The site on this DUF1579 domain-containing protein, from an unclassified Brevundimonas, posed a problem of mixed chemistry. Its strands and loops presented aromatic rings and methionines alongside acidic side chains and exposed backbone, so a binder had to cover nonpolar surface without stranding polar groups. The starting design was a 66-residue minibinder that met the site with two helices.

Target sequence: MTDGPGAIEPTDEHRWLARLVGDWTYVSGEGETRAEGTETVRMLGDIWAVAEGEGTMVGGRYLCAIGFNPATGRFVGQWIGDMMAHPWVYDGELSSDGRSLYLMSEGPAFDGSDRLQAYRDTYEIISDDERLQRGAYQDENGQWIDMYVAAYRRKRTA

Starting binder: RRYRGVLSPEEREEIREKLVSIARKLKELSERYKEGEISDEEYRRLFQEYFIDFMYYYDILLRSRR

In silico complex, binder last:
């Protein structure tokens, strides 16, 4: 029996995040330079996707929570890892076709100054068992420069 | 060289110089990639290596601000 308010009614955006739920392996690159890792995603209250992962690609362990704020119409979240103190705070939106989630954040500029520059992570749904995740930064000319691309595949159950 | 939490002005400048050096490497790497001089695989490997080094010094500089 609950004495508080009822559960939050999920929106279509929250249901989109639920598509990320599962146990995943991911790889980036090919051959001898291949990097890889694992990630488990679960929902908190049907409105937050909470990921925990690790691997050689990121060089450590990390936690990521992604939600959607109906009051603003924006996705929100944070990525934190044990290899760096800088938190990656997200503000995001879905692509027009609904296949991709764009998560904007800020981090250090590559010019030796203290200014921040834009970064974007992109989650692209390929199928029920496959997705891509990309990272990029925006250079001084406004061009998006790729940093990484990782292919995620859902783990098979034994 | 290890750095403590509070940095002298000289130490802060040393860290900034390291950041500029690594930033230059990252920019040069991106230029080579755009020009087709290195493979996608080699680019992503080196970028990850340099980026992790960059974030290390960046975190030191952040901790030293007041």
């Amino acid at each position: 029996m609950t004495d508080g308010p009822g559960a939050i009614e999920p929106t279509d955006e929250h249901r989109w995040l639920a598509r990320l739920v599962g146990d995943w392996t991911y790889v980036s690159g090919e051959g001898e330079t291949r990097a890889e890792g694992t990630e488990t995603v679960r929902m908190l209250g049907d409105i937050w996707a909470v990921a925990e992962g690790e691997g050689t690609m990121v060089g450590g362990r990390y936690l990521c929570a992604i939600g959607f704020n109906p009051a603003t119409g924006r996705f929100v979240g944070q990525w934190i890892g044990d290899m760096m103190a800088h938190p990656w705070v997200y503000d995001g939106e879905l692509s027009s076709d609904g296949r991709s989630l764009y998560l904007m954040s800020e981090g250090p500029a590559f010019d030796g100054s203290d200014r921040l520059q834009a970064y974007r992570d992109t989650y692209e749904i390929i199928s029920d068992d496959e997705r891509l995740q990309r990272g990029a930064y925006q250079d001084e000319n406004g061009q998006w420069i790729d940093m990484y691309v990782a292919a995620y595949r859902r783990k098979r159950t034994a | 060289r290890r750095y403590r939490g509070v940095l002298s002005p000289e130490e802060r400048e040393e860290i900034r110089e390291k950041l500029v050096s690594i930033a230059r490497k990252l920019k040069e790497l991106s230029e080579r990639y755009k020009e087709g001089e290195i493979s996608d695989e080699e680019y992503r490997r080196l970028f990850q290596e340099y980026f992790i080094d960059f974030m290390y010094y960046y975190d030191i500089l952040l901790r030293s601000r007041r």

All structures and binding effects described here were computed, and none was measured. Each mutant was made from the best design up to that point, called the parent sequence. Mutations always refer to the binder.

## Mutant 1

p.Arg16Phe replaced a first-helix arginine that only grazed target Gly112. Against the parent sequence, the predicted advantage in binding went to the parent. The phenylalanine was just as peripheral, while binder Glu41 lost its hydrogen bond to target Thr33 and binder Arg44 its salt bridge to target Asp146. The local contacts did not explain these distant losses.

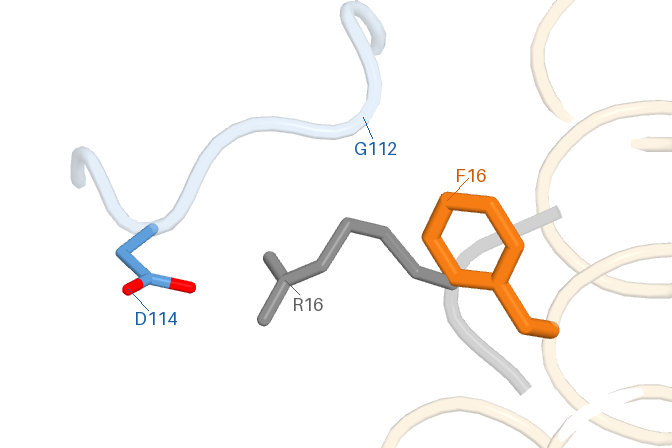
The p.Arg16Phe site near target Gly112 and Asp114, with the old side chain gray, the new one orange and target residues blue. Dashes in these pictures mark polar contacts in a single prediction; the discussion ignores those that don't recur across predictions.

## Mutant 2

p.Ala23Trp was combined with p.Met55Phe. The alanine had rested on target Phe110, and the methionine on target Met84, His86, Trp88 and Pro108. Versus the parent sequence, the mutant was predicted to bind far worse. No reliable pose emerged. Either ring could have crowded the interface, and their effects could not be separated.

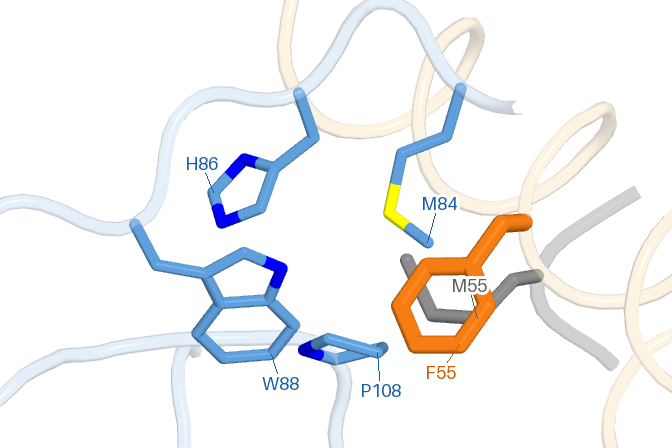
The p.Met55Phe site with target Met84, His86, Trp88 and Pro108.

## Mutant 3

p.Ala23Leu enlarged the alanine beside target Phe110, this time alone. Under this mutation, the modelled interface became much weaker, with no dependable placement of the binder. Leucine kept the position nonpolar, which suggested that the trouble was a lack of room against the target loop.

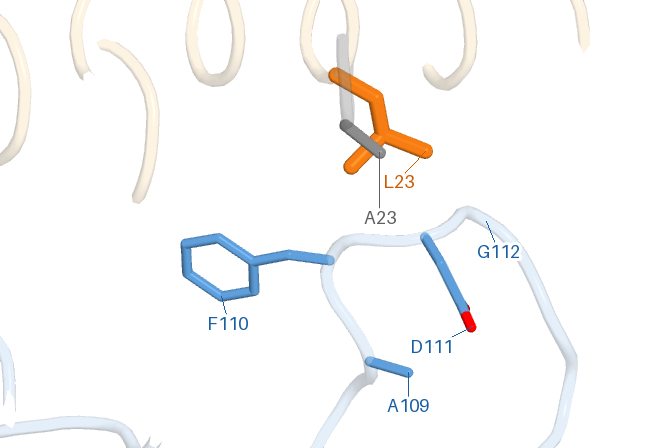
The p.Ala23Leu site with target Ala109, Phe110, Asp111 and Gly112.

## Mutant 4

p.Phe54Tyr added a hydroxyl to a second-helix ring lying against target Pro108 and Phe110. Compared with the parent sequence, the mutant had the advantage in predicted binding. Tyrosine kept that packing and formed hydrogen bonds to the backbone of target Asp111 and Gly112. Satisfying the loop's exposed backbone apparently outweighed the loss of a salt bridge between binder Lys27 and target Glu140. Tyr54 was carried forward.

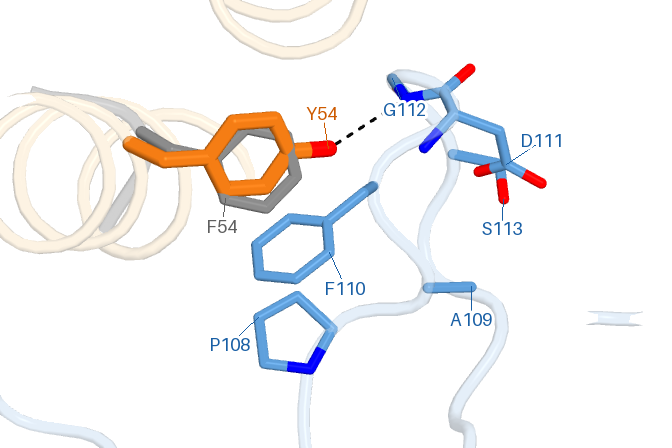
The p.Phe54Tyr site with the target loop from Pro108 to Ser113.

## Mutant 5

p.Arg44Leu and p.Tyr54Ser came together. The arginine had lain against target Tyr148, while the tyrosine held the target loop through packing and hydrogen bonds. The mutant was expected to bind far worse than the parent sequence, and its position on the target was uncertain. Serine's lack of a ring and short reach offered a plausible cause, though neither mutation was tested alone.

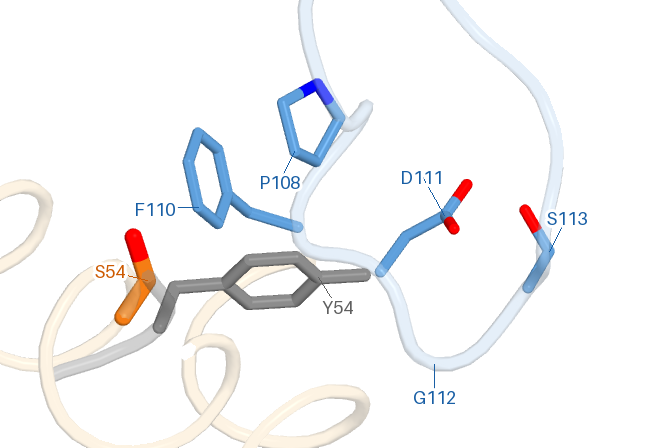
The p.Tyr54Ser site with target Pro108, Phe110, Asp111, Gly112 and Ser113.

## Mutant 6

p.Leu26Arg put a charge in place of a first-helix leucine touching target Phe110. With it, the computed interface became weaker. Arginine still lay against Phe110 and hydrogen-bonded to its backbone, but neighboring contacts shifted. Binder Ala23 moved from target Phe110 to Asp111, and binder Tyr43 and Tyr54 lost backbone hydrogen bonds to target Asp146 and Asp111, respectively. Fitting the long side chain probably cost more than its new bond returned.

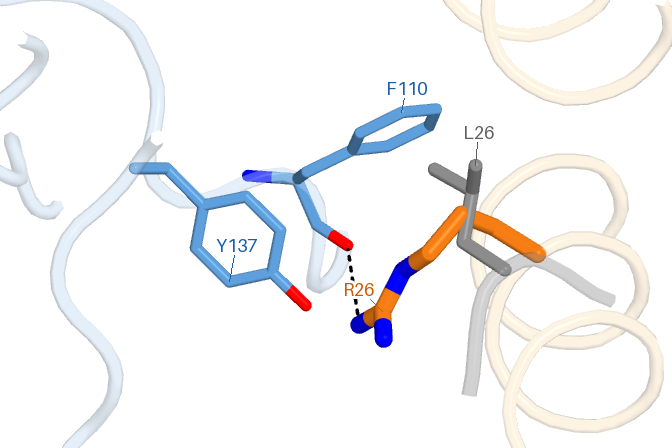
The p.Leu26Arg site with target Phe110 and Tyr137.

## Mutant 7

p.Leu19Asn swapped a leucine resting on target Gly112 for a small amide. In predicted binding, the parent sequence came out ahead. Asparagine made no consistent contact with the target, and binder Tyr54 traded its backbone bond with target Asp111 for one with Ala109. Binder Ser30 gained a hydrogen bond to target Tyr137, but this seemingly did not make up for the lost nonpolar cover over the glycine.

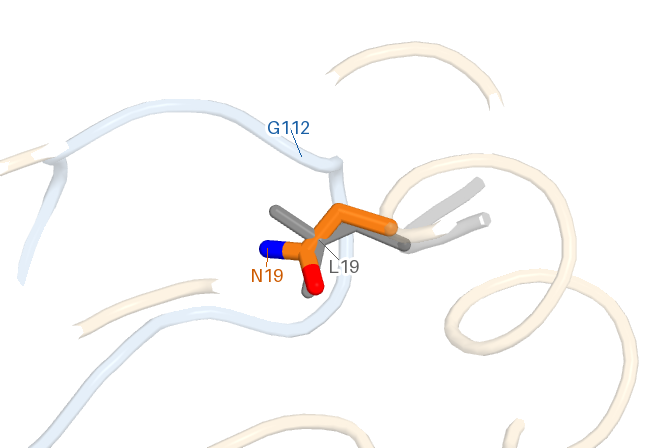
The p.Leu19Asn site with target Gly112.

## Mutant 8

p.Phe47His altered a second-helix ring that sat against target Tyr137 and Met147. Relative to the parent sequence, the mutant was modelled as binding worse. Histidine touched the same residues, so the cost may have come from burying polar ring nitrogens in nonpolar surroundings.

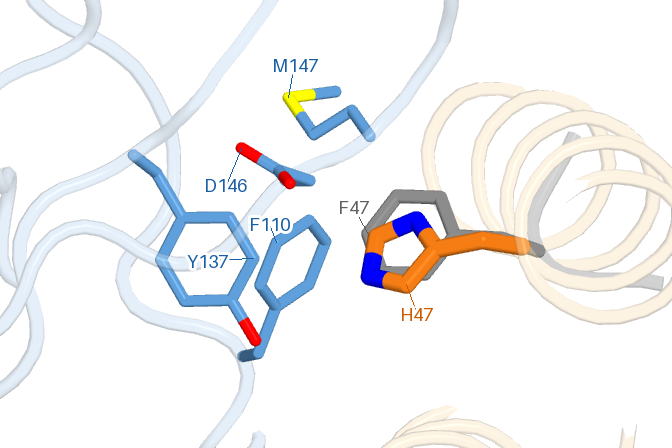
The p.Phe47His site with target Phe110, Tyr137, Asp146 and Met147.

## Mutant 9

p.Ala23Asp and p.Tyr43Lys introduced charges at the alanine beside target Phe110 and at a tyrosine hydrogen-bonded to the backbone of target Asp146. Under the pair, the predicted interface became far weaker, and no trustworthy pose was found. Aspartate may have been too large and too polar beside Phe110, and lysine may not have reproduced the tyrosine's bond. Their shares remained unknown.

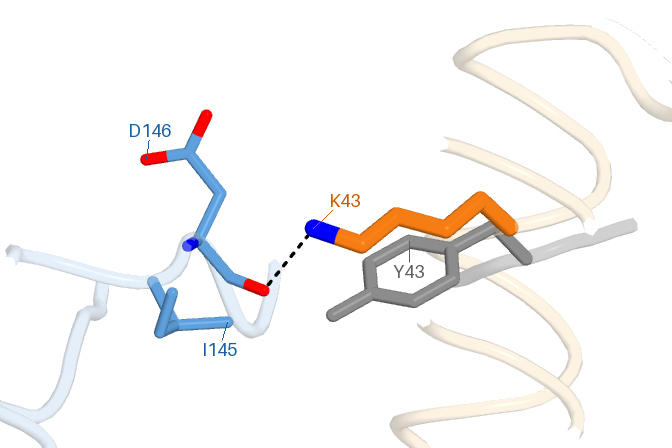
The p.Tyr43Lys site with target Ile145 and Asp146.

## Mutant 10

p.Ala23Ile placed a branched side chain where alanine met target Phe110. The computed comparison gave the parent sequence a large advantage in binding. As with leucine, the binder had no convincing placement, reinforcing the inference that this position had little space to spare.

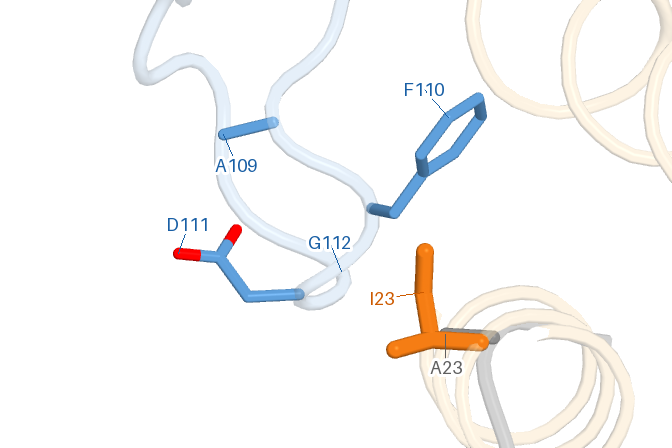
The p.Ala23Ile site with target Ala109, Phe110, Asp111 and Gly112, the mutant overlaid on the earlier design's pose.

## Mutant 11

p.Leu19Asn was paired with p.Leu62Met, changing leucines that touched target Gly112 and Asp114, respectively. Versus the parent sequence, the mutant was predicted to bind worse. Asparagine only brushed Gly112, methionine kept the Asp114 contact, and binder Arg44 came off target Tyr148. Since p.Leu19Asn had already been unfavorable alone, it could have accounted for the result.

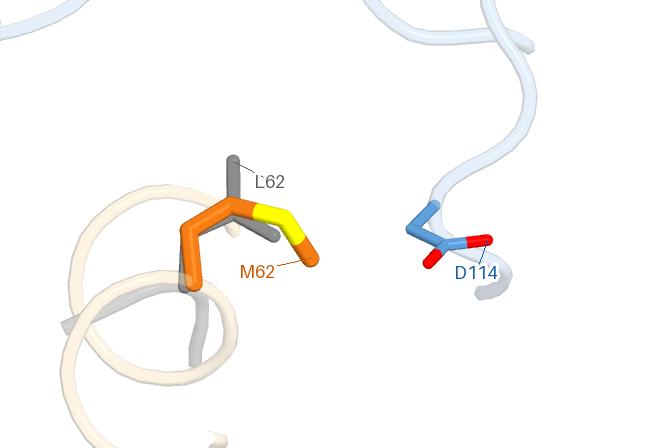
The p.Leu62Met site with target Asp114.

## Mutant 12

p.Leu19Phe gave an aromatic ring to the position over target Gly112. Under this mutation, the modelled interface became stronger. Phenylalanine still lay on the glycine, where a flat ring could plausibly cover the backbone better than leucine. Along the same helix, Ala23 reached target Asp111, Lys27 met target Phe110, and Ser30 hydrogen-bonded to target Tyr137. Binder Arg44 lost contact with target Tyr148, and binder Tyr54 its bond to target Asp111. Phe19 joined the parent sequence.

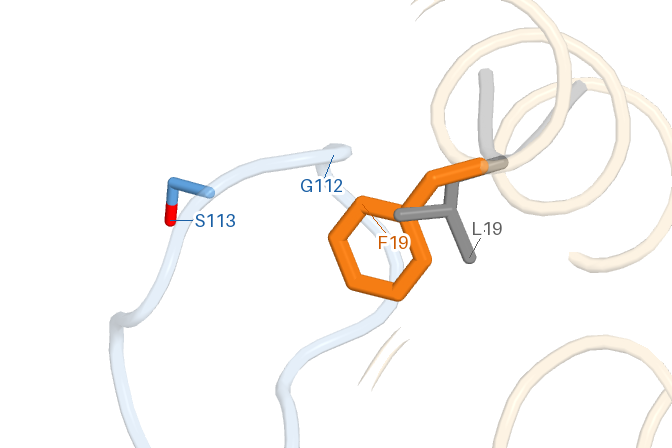
The p.Leu19Phe site with target Gly112 and Ser113.

## Mutant 13

p.Phe47Tyr added a hydroxyl to the ring now nestled among target Phe110, Tyr137 and Met147. The predicted advantage in binding lay heavily with the parent sequence, and the mutant's pose was unreliable. The same substitution had found backbone partners at position 54, but here the hydroxyl probably lacked room or a partner.

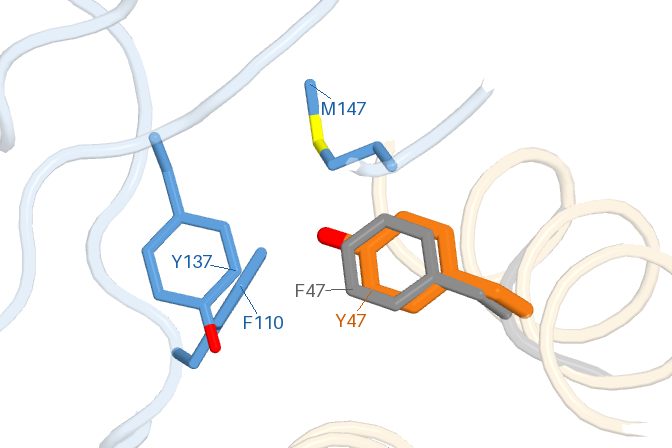
The p.Phe47Tyr site with target Phe110, Tyr137 and Met147.

## Mutant 14

p.Phe19Gln accompanied p.Lys34Ile. The phenylalanine had covered target Gly112, and the lysine had formed a salt bridge with target Asp139 while leaning on Ile145. The mutant was computed to bind far worse than the parent sequence. Both new residues kept their packing partners, and binder Arg16 bonded to the target Gly112 backbone, but the salt bridge vanished. So did the contacts of binder Lys27 with target Phe110 and binder Glu41 with target Thr33. Losing the ring, the charge or both could have been responsible.

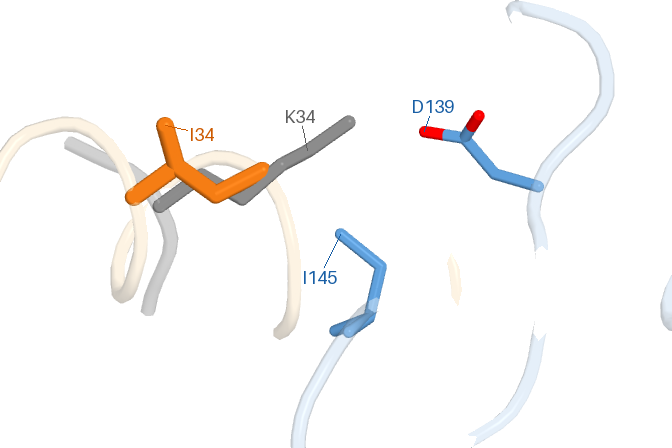
The p.Lys34Ile site with target Asp139 and Ile145.

## Mutant 15

p.Phe47Leu was made with p.Ile52Leu. The phenylalanine had contacted target Phe110, Tyr137 and Met147, whereas the isoleucine skimmed target Val58, Met83 and Met84. With both mutations, the predicted interface became stronger. Leu47 packed only against Met147, and Leu52 stayed marginal, now also brushing target Met57. Binder Tyr33 gained target Ile145, while binder Ala23 and Arg44 loosened from target Phe110 and Val149, respectively. A smaller nonpolar residue at 47 may have eased the fit, but neither mutation could be credited alone. Both were kept.

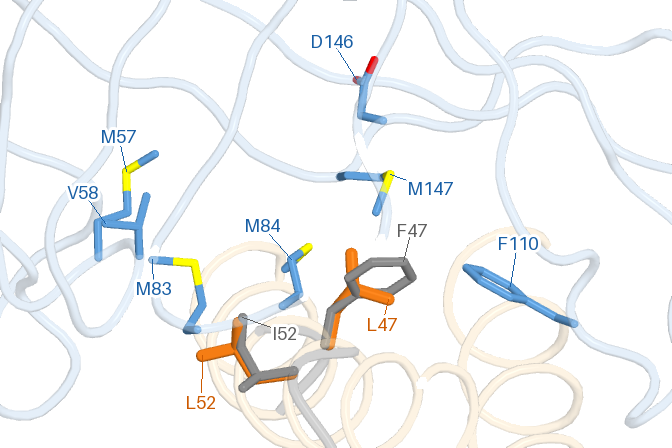
The p.Phe47Leu and p.Ile52Leu sites with target Met57, Val58, Met83, Met84, Phe110, Asp146 and Met147.

## Mutant 16

p.Phe51Tyr modified a second-helix ring surrounded by target Trp88, Phe110, Tyr119 and Met147. In modelled binding, the parent sequence won by a wide margin. Tyrosine retained only Phe110 and Met147, and binder Tyr33, Tyr54 and Tyr58 lost target Ile145, Pro108 and His86, respectively. The hydroxyl probably did not fit this aromatic pocket and disturbed the packing around it.

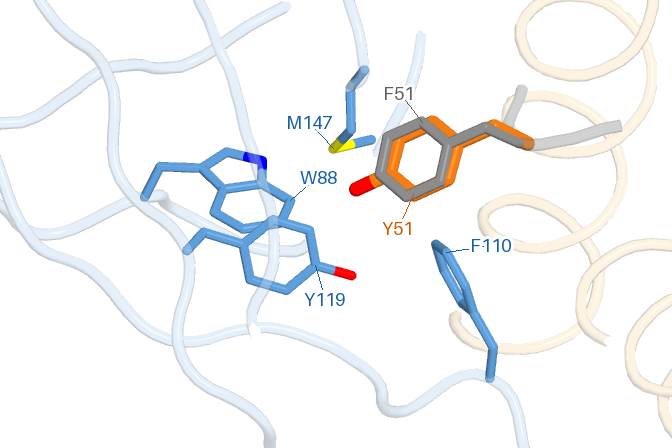
The p.Phe51Tyr site with target Trp88, Phe110, Tyr119 and Met147.

## Mutant 17

p.Glu41Ser and p.Arg44Glu replaced a glutamate hydrogen-bonded to target Thr33 and an arginine that grazed target Met147 and Val149. The mutant was predicted to bind about as well as the parent sequence. Ser41 bonded to the backbone of target Glu30, and Glu44 lay on target Tyr148 while bonding to Ser28 and the Val149 backbone. The new polar contacts may merely have replaced water and the old bond. Neither mutation was retained.

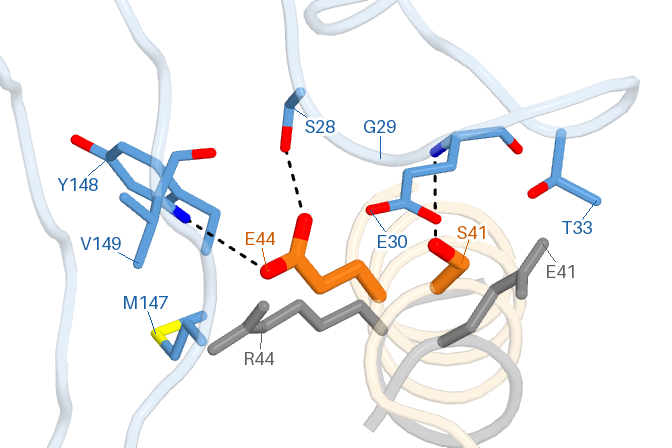
The p.Glu41Ser and p.Arg44Glu sites with target Ser28, Gly29, Glu30, Thr33, Met147, Tyr148 and Val149.

## Mutant 18

p.Leu26Thr came with p.Asp59Asn. The leucine had touched target Phe110, and the aspartate had rested on target Met84 and Ala85 while bonding to the backbone of Ala85 and His86. Under these mutations, the computed interface became neither clearly stronger nor weaker. The binder took a different pose, with Thr26 skimming target Tyr137, Ile145 and Asp146, and Asn59 skimming target Met83. The tie therefore said little about the original contacts, and the parent sequence stood.

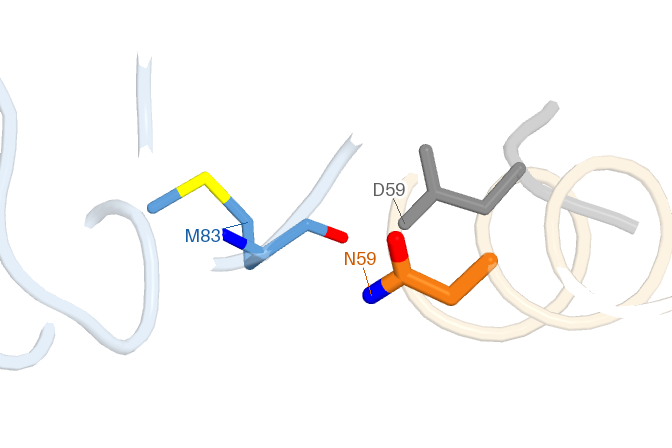
The p.Asp59Asn site with target Met83, the old binder overlaid on the new pose.

## Mutant 19

p.Arg44Phe replaced the arginine that made only glancing contact with target Met147 and Val149. Against the parent sequence, the predicted advantage in binding went to the mutant. Phenylalanine lay along target Asp146, Met147 and Tyr148. Binder Tyr33 gained packing and a hydrogen bond with target Asp146, and binder Ala23 regained target Phe110. A rigid ring probably covered this strand better than the flexible arginine had, and Phe44 was kept.

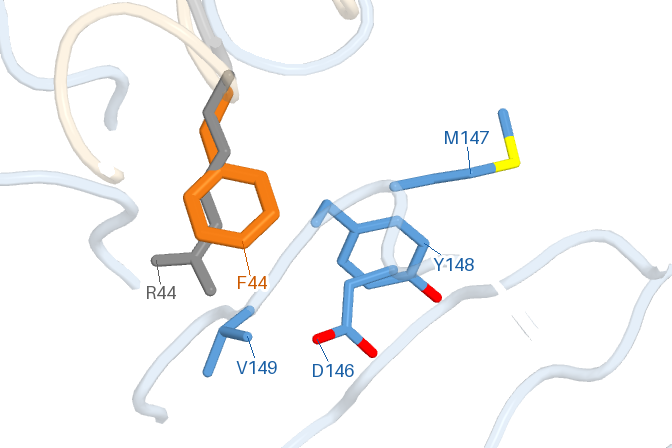
The p.Arg44Phe site with target Asp146, Met147, Tyr148 and Val149.

## What the predictions favored

The best design was mutant 19, which carried p.Leu19Phe, p.Arg44Phe, p.Phe47Leu, p.Ile52Leu and p.Phe54Tyr. It was predicted to bind far better than the starting design, with a confidently modelled interface.

Final binder: RRYRGVLSPEEREEIREKFVSIARKLKELSERYKEGEISDEEYFRLLQEYFLDYMYYYDILLRSRR

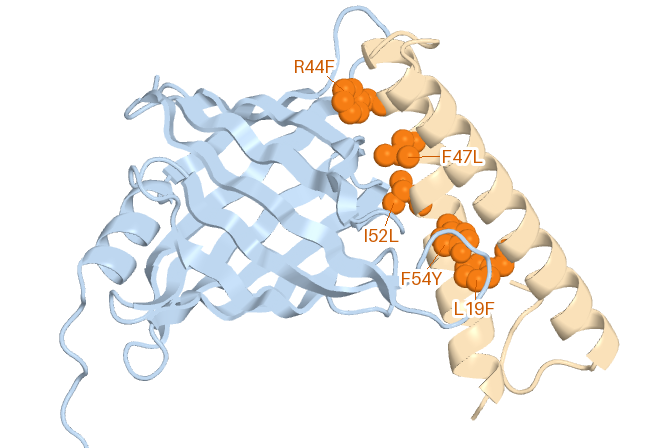
The whole final complex, with the target pale blue, the binder pale orange and side chains that differ from the start as orange spheres.

The predictions favored a nonpolar center, with binder Phe51 among target Trp88, Phe110, Tyr119 and Met147, flanked by binder Leu47 and Met55. Along the target's Pro108 to Gly112 loop, they favored a small alanine at binder position 23, leucine at 26, phenylalanine at 19 and a tyrosine at 54 that both packed and bonded to backbone. On the target's Asp146 to Tyr148 strand, they favored phenylalanine at binder position 44.

Polar contacts surrounded this center, although their individual worth was not isolated. Binder Lys27, Lys34 and Arg65 paired with target Glu140, Asp139 and Asp114, respectively, while binder Ser30, Tyr33, Glu41, Tyr43 and Gln48 supplied hydrogen bonds.

The binder changes to avoid, according to the predictions, were added bulk at 23, polar amides at 19, arginine at 26, histidine or tyrosine at 47, and tyrosine at 51. An added hydroxyl was favored only where the target offered it an accessible partner.